The target is a spore coat protein from Bacillales, or possibly one domain of it. The site lies mostly on β-strands, where exposed backbone can pair with a binder's strands beside a patch of aromatic and aliphatic side chains.

Target sequence: MLNKLKQHQEVAQIVIDKKRGDVTGDGLIDTVLLTAEKTEGSPYLKNITLVVFNEKTNFYEQIPLKENAGYNPTISLGDYTGNGVEDILVVIDSGGSGGIIFAYIFTYMNGEMRQVFDSDAYNELSKYEVNYLDNYKVSVTSSYPAKKYILDLTYKGKEYLSEIYNIDGTLKAPIQGWVDPISGFYPIDYARDGNYEFLAYQEIAGRYHADGLGYVETILKWNGQKFVPDRQTVSIFGEDLPVK

The starting design was a 67-residue minibinder: VTEEEIKEYLEELKEEFRKESGLDNDFTQLAKVTRNEDGDLELNVIYIKLSGDEQRVYVKEIEQILE

Every structure and outcome described here was computed, and none was measured. Each design carried substitutions made in the best binder so far, the parent, and was compared with it.

The first design was L30H + E54L. In the parent, Leu30 rested against the target's Phe53, Asn58 and Tyr60, while Glu54 touched the target's Ile14 and formed a salt bridge with its Lys38. The pair ranked far worse, and the model could not place the binder with confidence. A polar ring at the aromatic patch or the loss of the charge pair could be responsible.

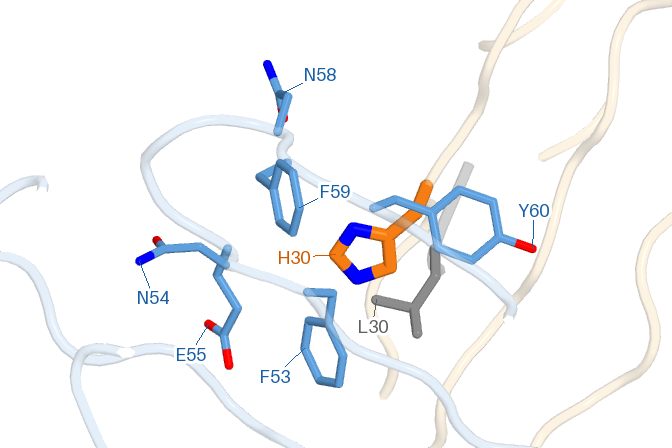
L30H near the target's Phe53, Asn58 and Tyr60, with the old side chain gray, the new one orange and target residues blue. Only one of the repeated predictions is pictured each time, with dashes for its possible hydrogen bonds; only those that persist from model to model count as bonds in the text.

K32W + V57I changed a lysine lying on the target's Tyr60 and a valine that contacted its Gln13, Ile14 and Thr35. This was predicted to impair binding. Trp32 still met Tyr60, and Ile57 kept the backbone hydrogen bond to Gln13 while packing against Leu33, Thr35 and Val51. The binder's Ala31 lost its backbone bond to the target's Asn58, so the added bulk may have disturbed strand pairing.

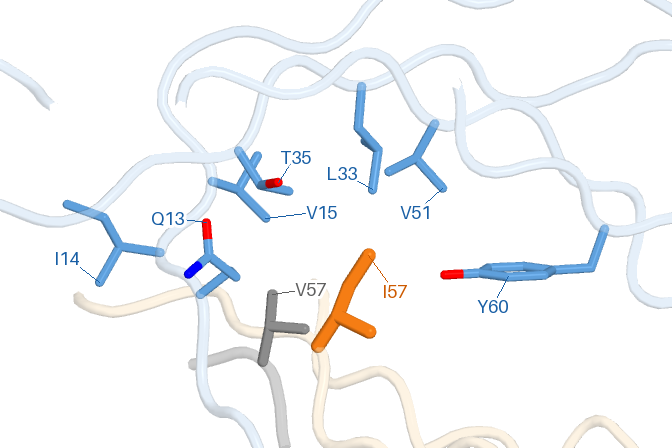
V57I among the target's Gln13, Leu33, Thr35 and Val51.

In K32F + E54I, hydrophobic residues replaced the lysine on the target's Tyr60 and the glutamate paired with its Lys38. The result was much less likely to bind, by the model, and had no reliable pose. Both designs that removed Glu54 fared badly, which suggests that its salt bridge mattered in this parent, although neither changed it alone.

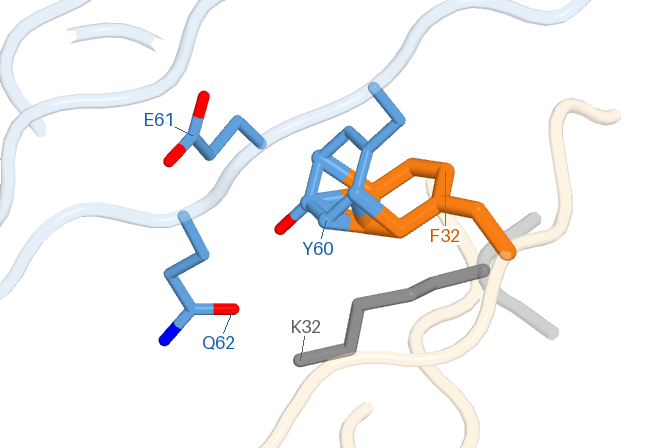
K32F beside the target's Tyr60, Glu61 and Gln62.

Next came A31G + V59S. Ala31 made backbone hydrogen bonds to the target's Asn58 and Tyr60 and touched its Phe59, whereas Val59 only grazed the target's Gln9 and Glu10. The substitutions were predicted to be advantageous, and this design became the parent. Gly31 made little contact, but Ser59 gained a backbone hydrogen bond to the target's Val11. A smaller side chain may have let the binder's third strand approach more closely, though the two effects cannot be separated.

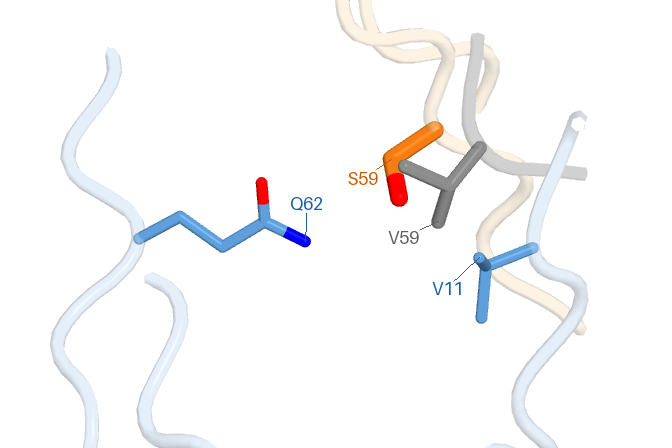
V59S with the target's Val11 and Gln62.

I62V + E63Y lay farther along that strand. Ile62 scarcely reached the target's Lys6, while Glu63 bonded to the backbone of Lys6 and also hydrogen-bonded to and packed against His8. The design ranked far better, and both substitutions were carried forward in the new parent.

The binder shifted on the target. Val62 now paired with the backbone of Leu5 and Lys6 and packed against both, and Tyr63 lay across Leu2, Asn3 and Lys4. The binder's first helix also met the target's Phe59 through Glu3, Ile6 and Lys7. Valine and tyrosine both suit β-strands, and together they probably favored a closer pairing with the target's N-terminal strand.

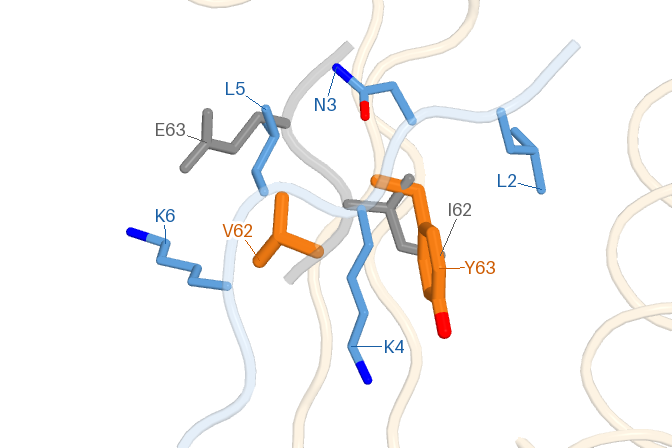
I62V + E63Y along the target's Leu2 to Lys6, with the old binder laid onto the new pose.

K7E + L50Q altered a helix residue on the target's Phe59 and a loop leucine that packed against its Leu33 and Phe53 and made a backbone hydrogen bond to its Lys18. The pair was predicted to be highly damaging. Glu7 still touched Phe59, but Gln50 had no lasting contact, and the binder's Ile48 left the target's Val15. A polar amide probably suits this hydrophobic patch poorly, though the charge reversal may have contributed.

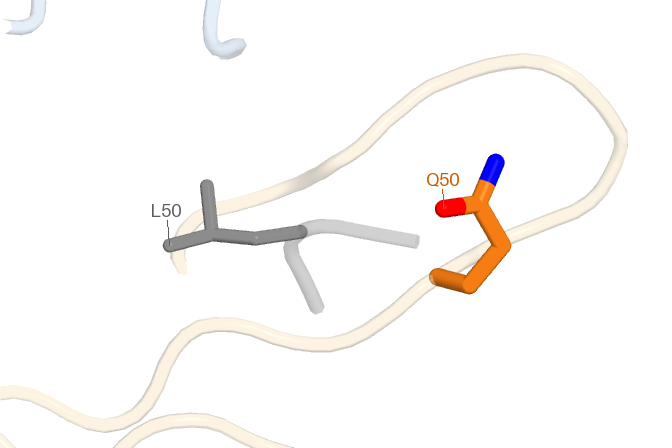
L50Q, with the old binder laid onto the new pose and no target residue near enough to draw.

For S59D + L66F, the parent's Ser59 now only brushed the target's Gln7 and His8, and its Leu66 paired with and packed on the target's Met1. The model predicted a strongly destabilized complex. Phe66 kept those contacts and added Asn3, while Asp59 held no steady contact. The binder's Ile48 and Leu50 lost their contacts with the target's Val15, Lys18 and Phe53. Aspartate is a poor strand former, which might explain these distant effects.

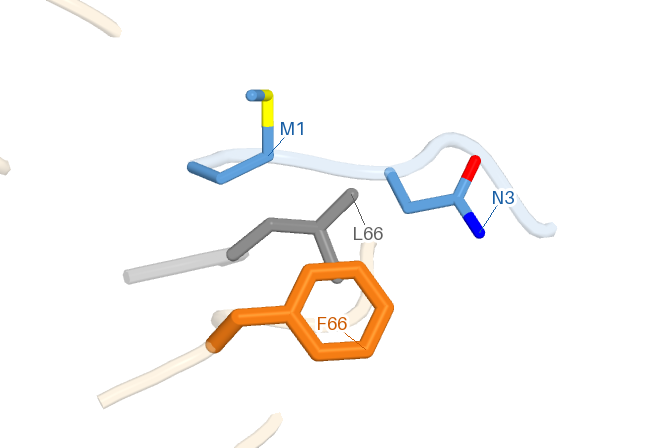
L66F next to the target's Met1 and Asn3.

I48V + Q64E shortened the isoleucine on the target's Val15 and put a charge on a glutamine that bonded to the backbone of its Asn3 and touched its Leu5. This ranked well below the parent. Glu64 preserved both interactions, but Val48 only skimmed the target's Leu33, and the binder's helix left Phe59. Lost packing at position 48 is a plausible cause, although an effect of the negative charge cannot be excluded.

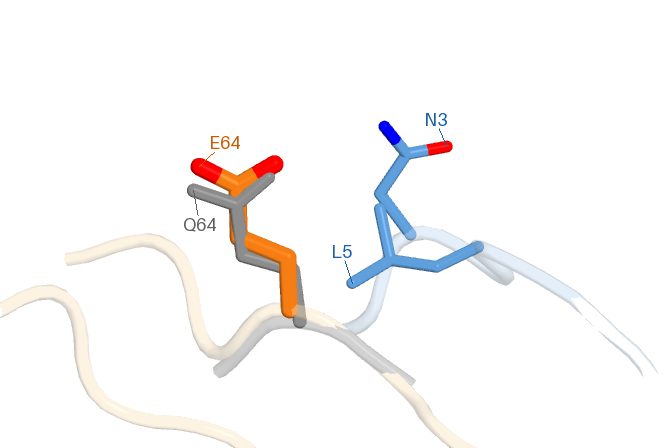
Q64E with the target's Asn3 and Leu5.

K7T + E61V replaced the binder's Lys7, on the target's Phe59, and its Glu61, which lay against the target's Lys4 and Gln7. Predicted binding was severely impaired. The binder took a different pose, in which Thr7 made no stable contact and Val61 retained only Gln7. Both short, branched side chains may have lacked the necessary reach, and threonine is also less suited to a helix than lysine.

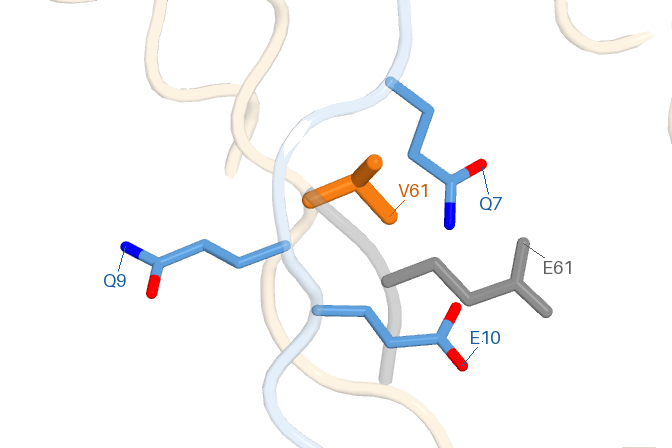
E61V near the target's Gln7, Gln9 and Glu10, with the old binder laid onto the new pose.

In L30I + Q55R, one substitution changed the leucine on the target's Phe53, Asn58 and Tyr60. The other changed a glutamine that paired with and packed on the target's Val15 and hydrogen-bonded to its Lys18. The design ranked far worse and gave no trustworthy pose. Isoleucine branches closer to the backbone than leucine and may fit differently, while arginine would put a positive charge near Lys18.

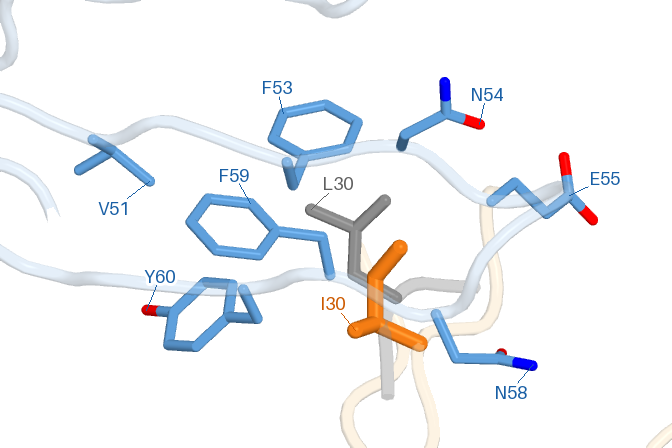
L30I beside the target's Phe53, Asn58 and Tyr60.

G31A + Q64K restored the original alanine where glycine now bonded to the backbone of the target's Asn58 and Tyr60, and replaced the glutamine facing its Asn3 and Leu5. These substitutions were predicted to be tolerated, ranking about level with the parent, which was retained. Both positions kept their contacts, as might be expected of interactions made largely by the backbone. The binder's helix lost contact with the target's Phe59 at no evident cost, so that contact may be dispensable, as may glycine at position 31.

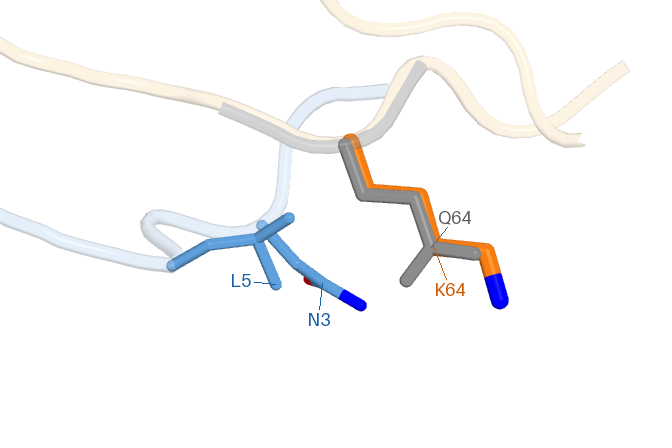
Q64K with the target's Asn3 and Leu5.

L30Y + K32L returned to the leucine at the aromatic patch and the lysine on the target's Tyr60, which in this parent also formed a salt bridge with the target's Glu61. Binding became far less likely, by the model, and no dependable pose emerged. Tyrosine may be too large for the space Leu30 filled, and leucine at position 32 cannot form the charge pair.

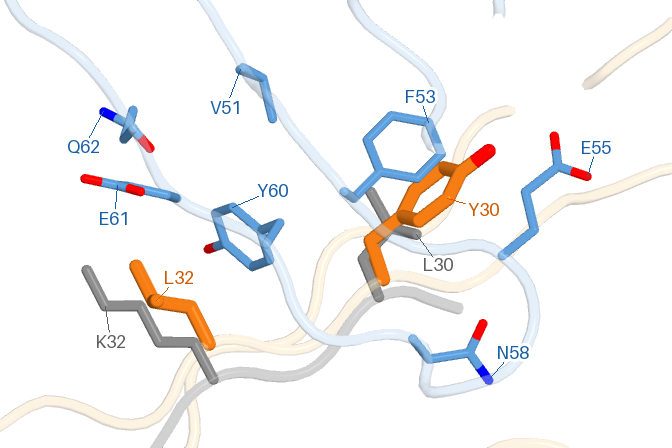
L30Y + K32L near the target's Phe53, Tyr60 and Glu61.

K32H + V57Y changed the same lysine, along with the valine that paired with and packed on the target's Gln13. The combination was predicted to destabilize the complex greatly. His32 stayed on the target's Tyr60 without the salt bridge, and Tyr57 lost the backbone bond, making only glancing contact with Val11 and Gln13. The large ring may have pushed the strands apart, compounding the loss of charge.

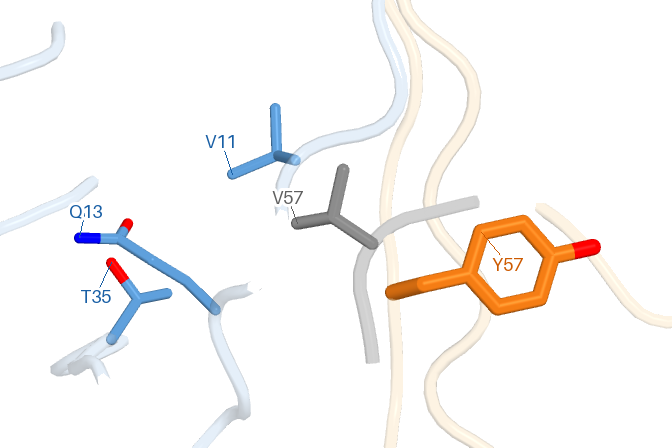
V57Y beside the target's Val11, Gln13 and Thr35.

L50I + Y63W made conservative changes to the leucine at the target's Lys18, Leu33 and Phe53 and the tyrosine across its Leu2, Asn3 and Lys4. The design ranked much worse. Both new side chains kept the same packing partners, but Ile50 lacked the backbone bond to Lys18, and the binder's helix left Phe59. Branching near the backbone may have distorted the loop, although the contacts do not fully explain so large a drop.

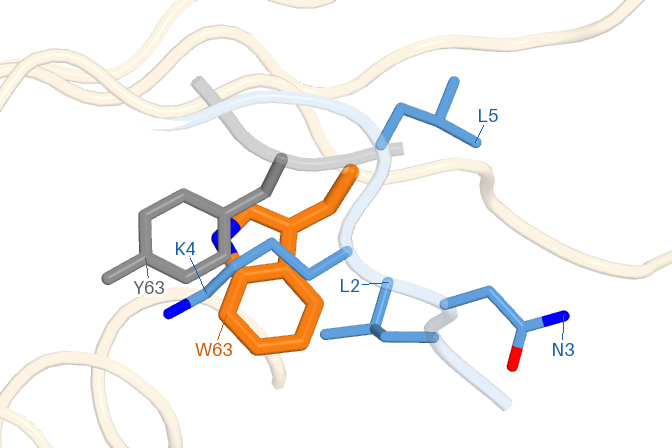
Y63W against the target's Leu2 to Leu5.

In K49L + V62M, the old lysine had hardly touched the target's Val15, whereas the valine was paired with its Leu5 and Lys6. The substitutions were predicted to be damaging. Leu49 found no steady partner, and Met62 bonded to and packed on the target's Gln7 instead. The binder also lost contacts from Glu42 to Leu5, Ile48 to Val15 and Leu50 to Lys18. The longer methionine may have changed how the strands lined up.

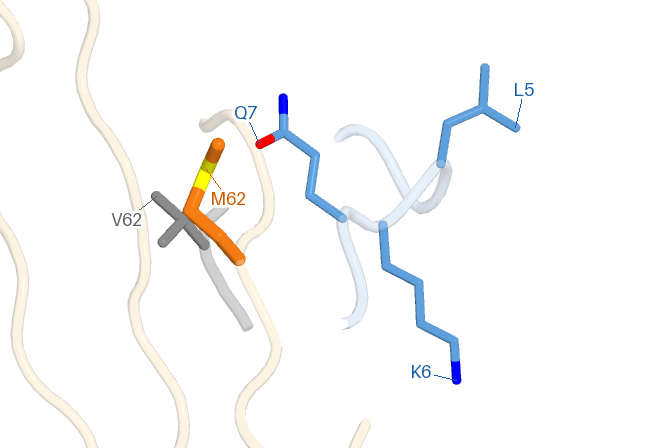
V62M alongside the target's Leu5, Lys6 and Gln7.

E61Q + V62E removed the charge lying against the target's Lys4 and Gln7 and placed one on the neighboring position, which faced its Leu5 and Lys6. This was predicted to impair binding sharply. The pose shifted, Gln61 moved to the target's His8, and Glu62 lost the backbone pairing, only brushing Leu5 through His8. Together with the isoleucine and methionine variants, this suggests that position 62 prefers a compact hydrophobic residue.

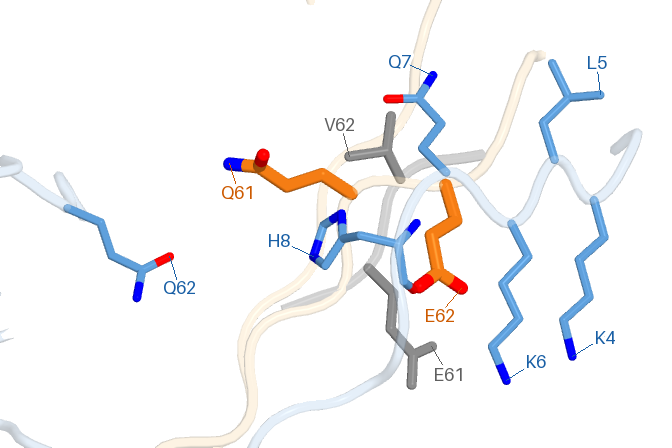
E61Q + V62E along the target's Lys4 to His8, with the old binder laid onto the new pose.

The best design overall carried A31G + V59S + I62V + E63Y. It ranked far better than the start and had a confidently predicted interface.

Its sequence: VTEEEIKEYLEELKEEFRKESGLDNDFTQLGKVTRNEDGDLELNVIYIKLSGDEQRVYSKEVYQILE

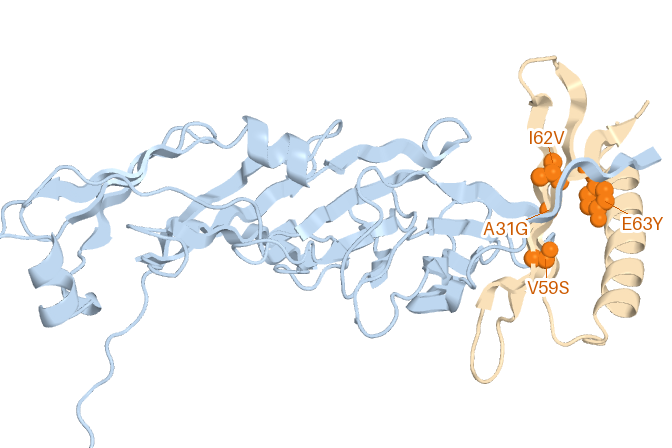
The final complex, with the target pale blue, the binder pale orange and side chains that differ from the start as orange spheres.

Against this target, the predictions favor extensive backbone pairing. The binder's positions 60, 62, 64 and 66 follow the target's strand from His8 to Met1, positions 55 and 57 pair with its Val15 and Gln13, and position 31 pairs with its Asn58 and Tyr60. The largest gain came with valine at 62 and tyrosine at 63 together. Glycine or alanine at 31, and glutamine or lysine at 64, appear acceptable.

Around that pairing, the predictions favor leucine at 30 on the target's Phe53 and Tyr60, isoleucine at 48 on its Val15, and leucine at 50 on its Leu33 and Phe53. They also favor keeping the binder's Lys32 opposite the target's Glu61, Gln55 near Lys18, and the binder's Glu61 near Lys4. They disfavor extra bulk at 57 or 62, acidic residues at 59 or 62, a polar side chain at 50, and even isoleucine in place of Leu30 or Leu50. Because all substitutions were made in pairs, each preference at a single position remains an inference.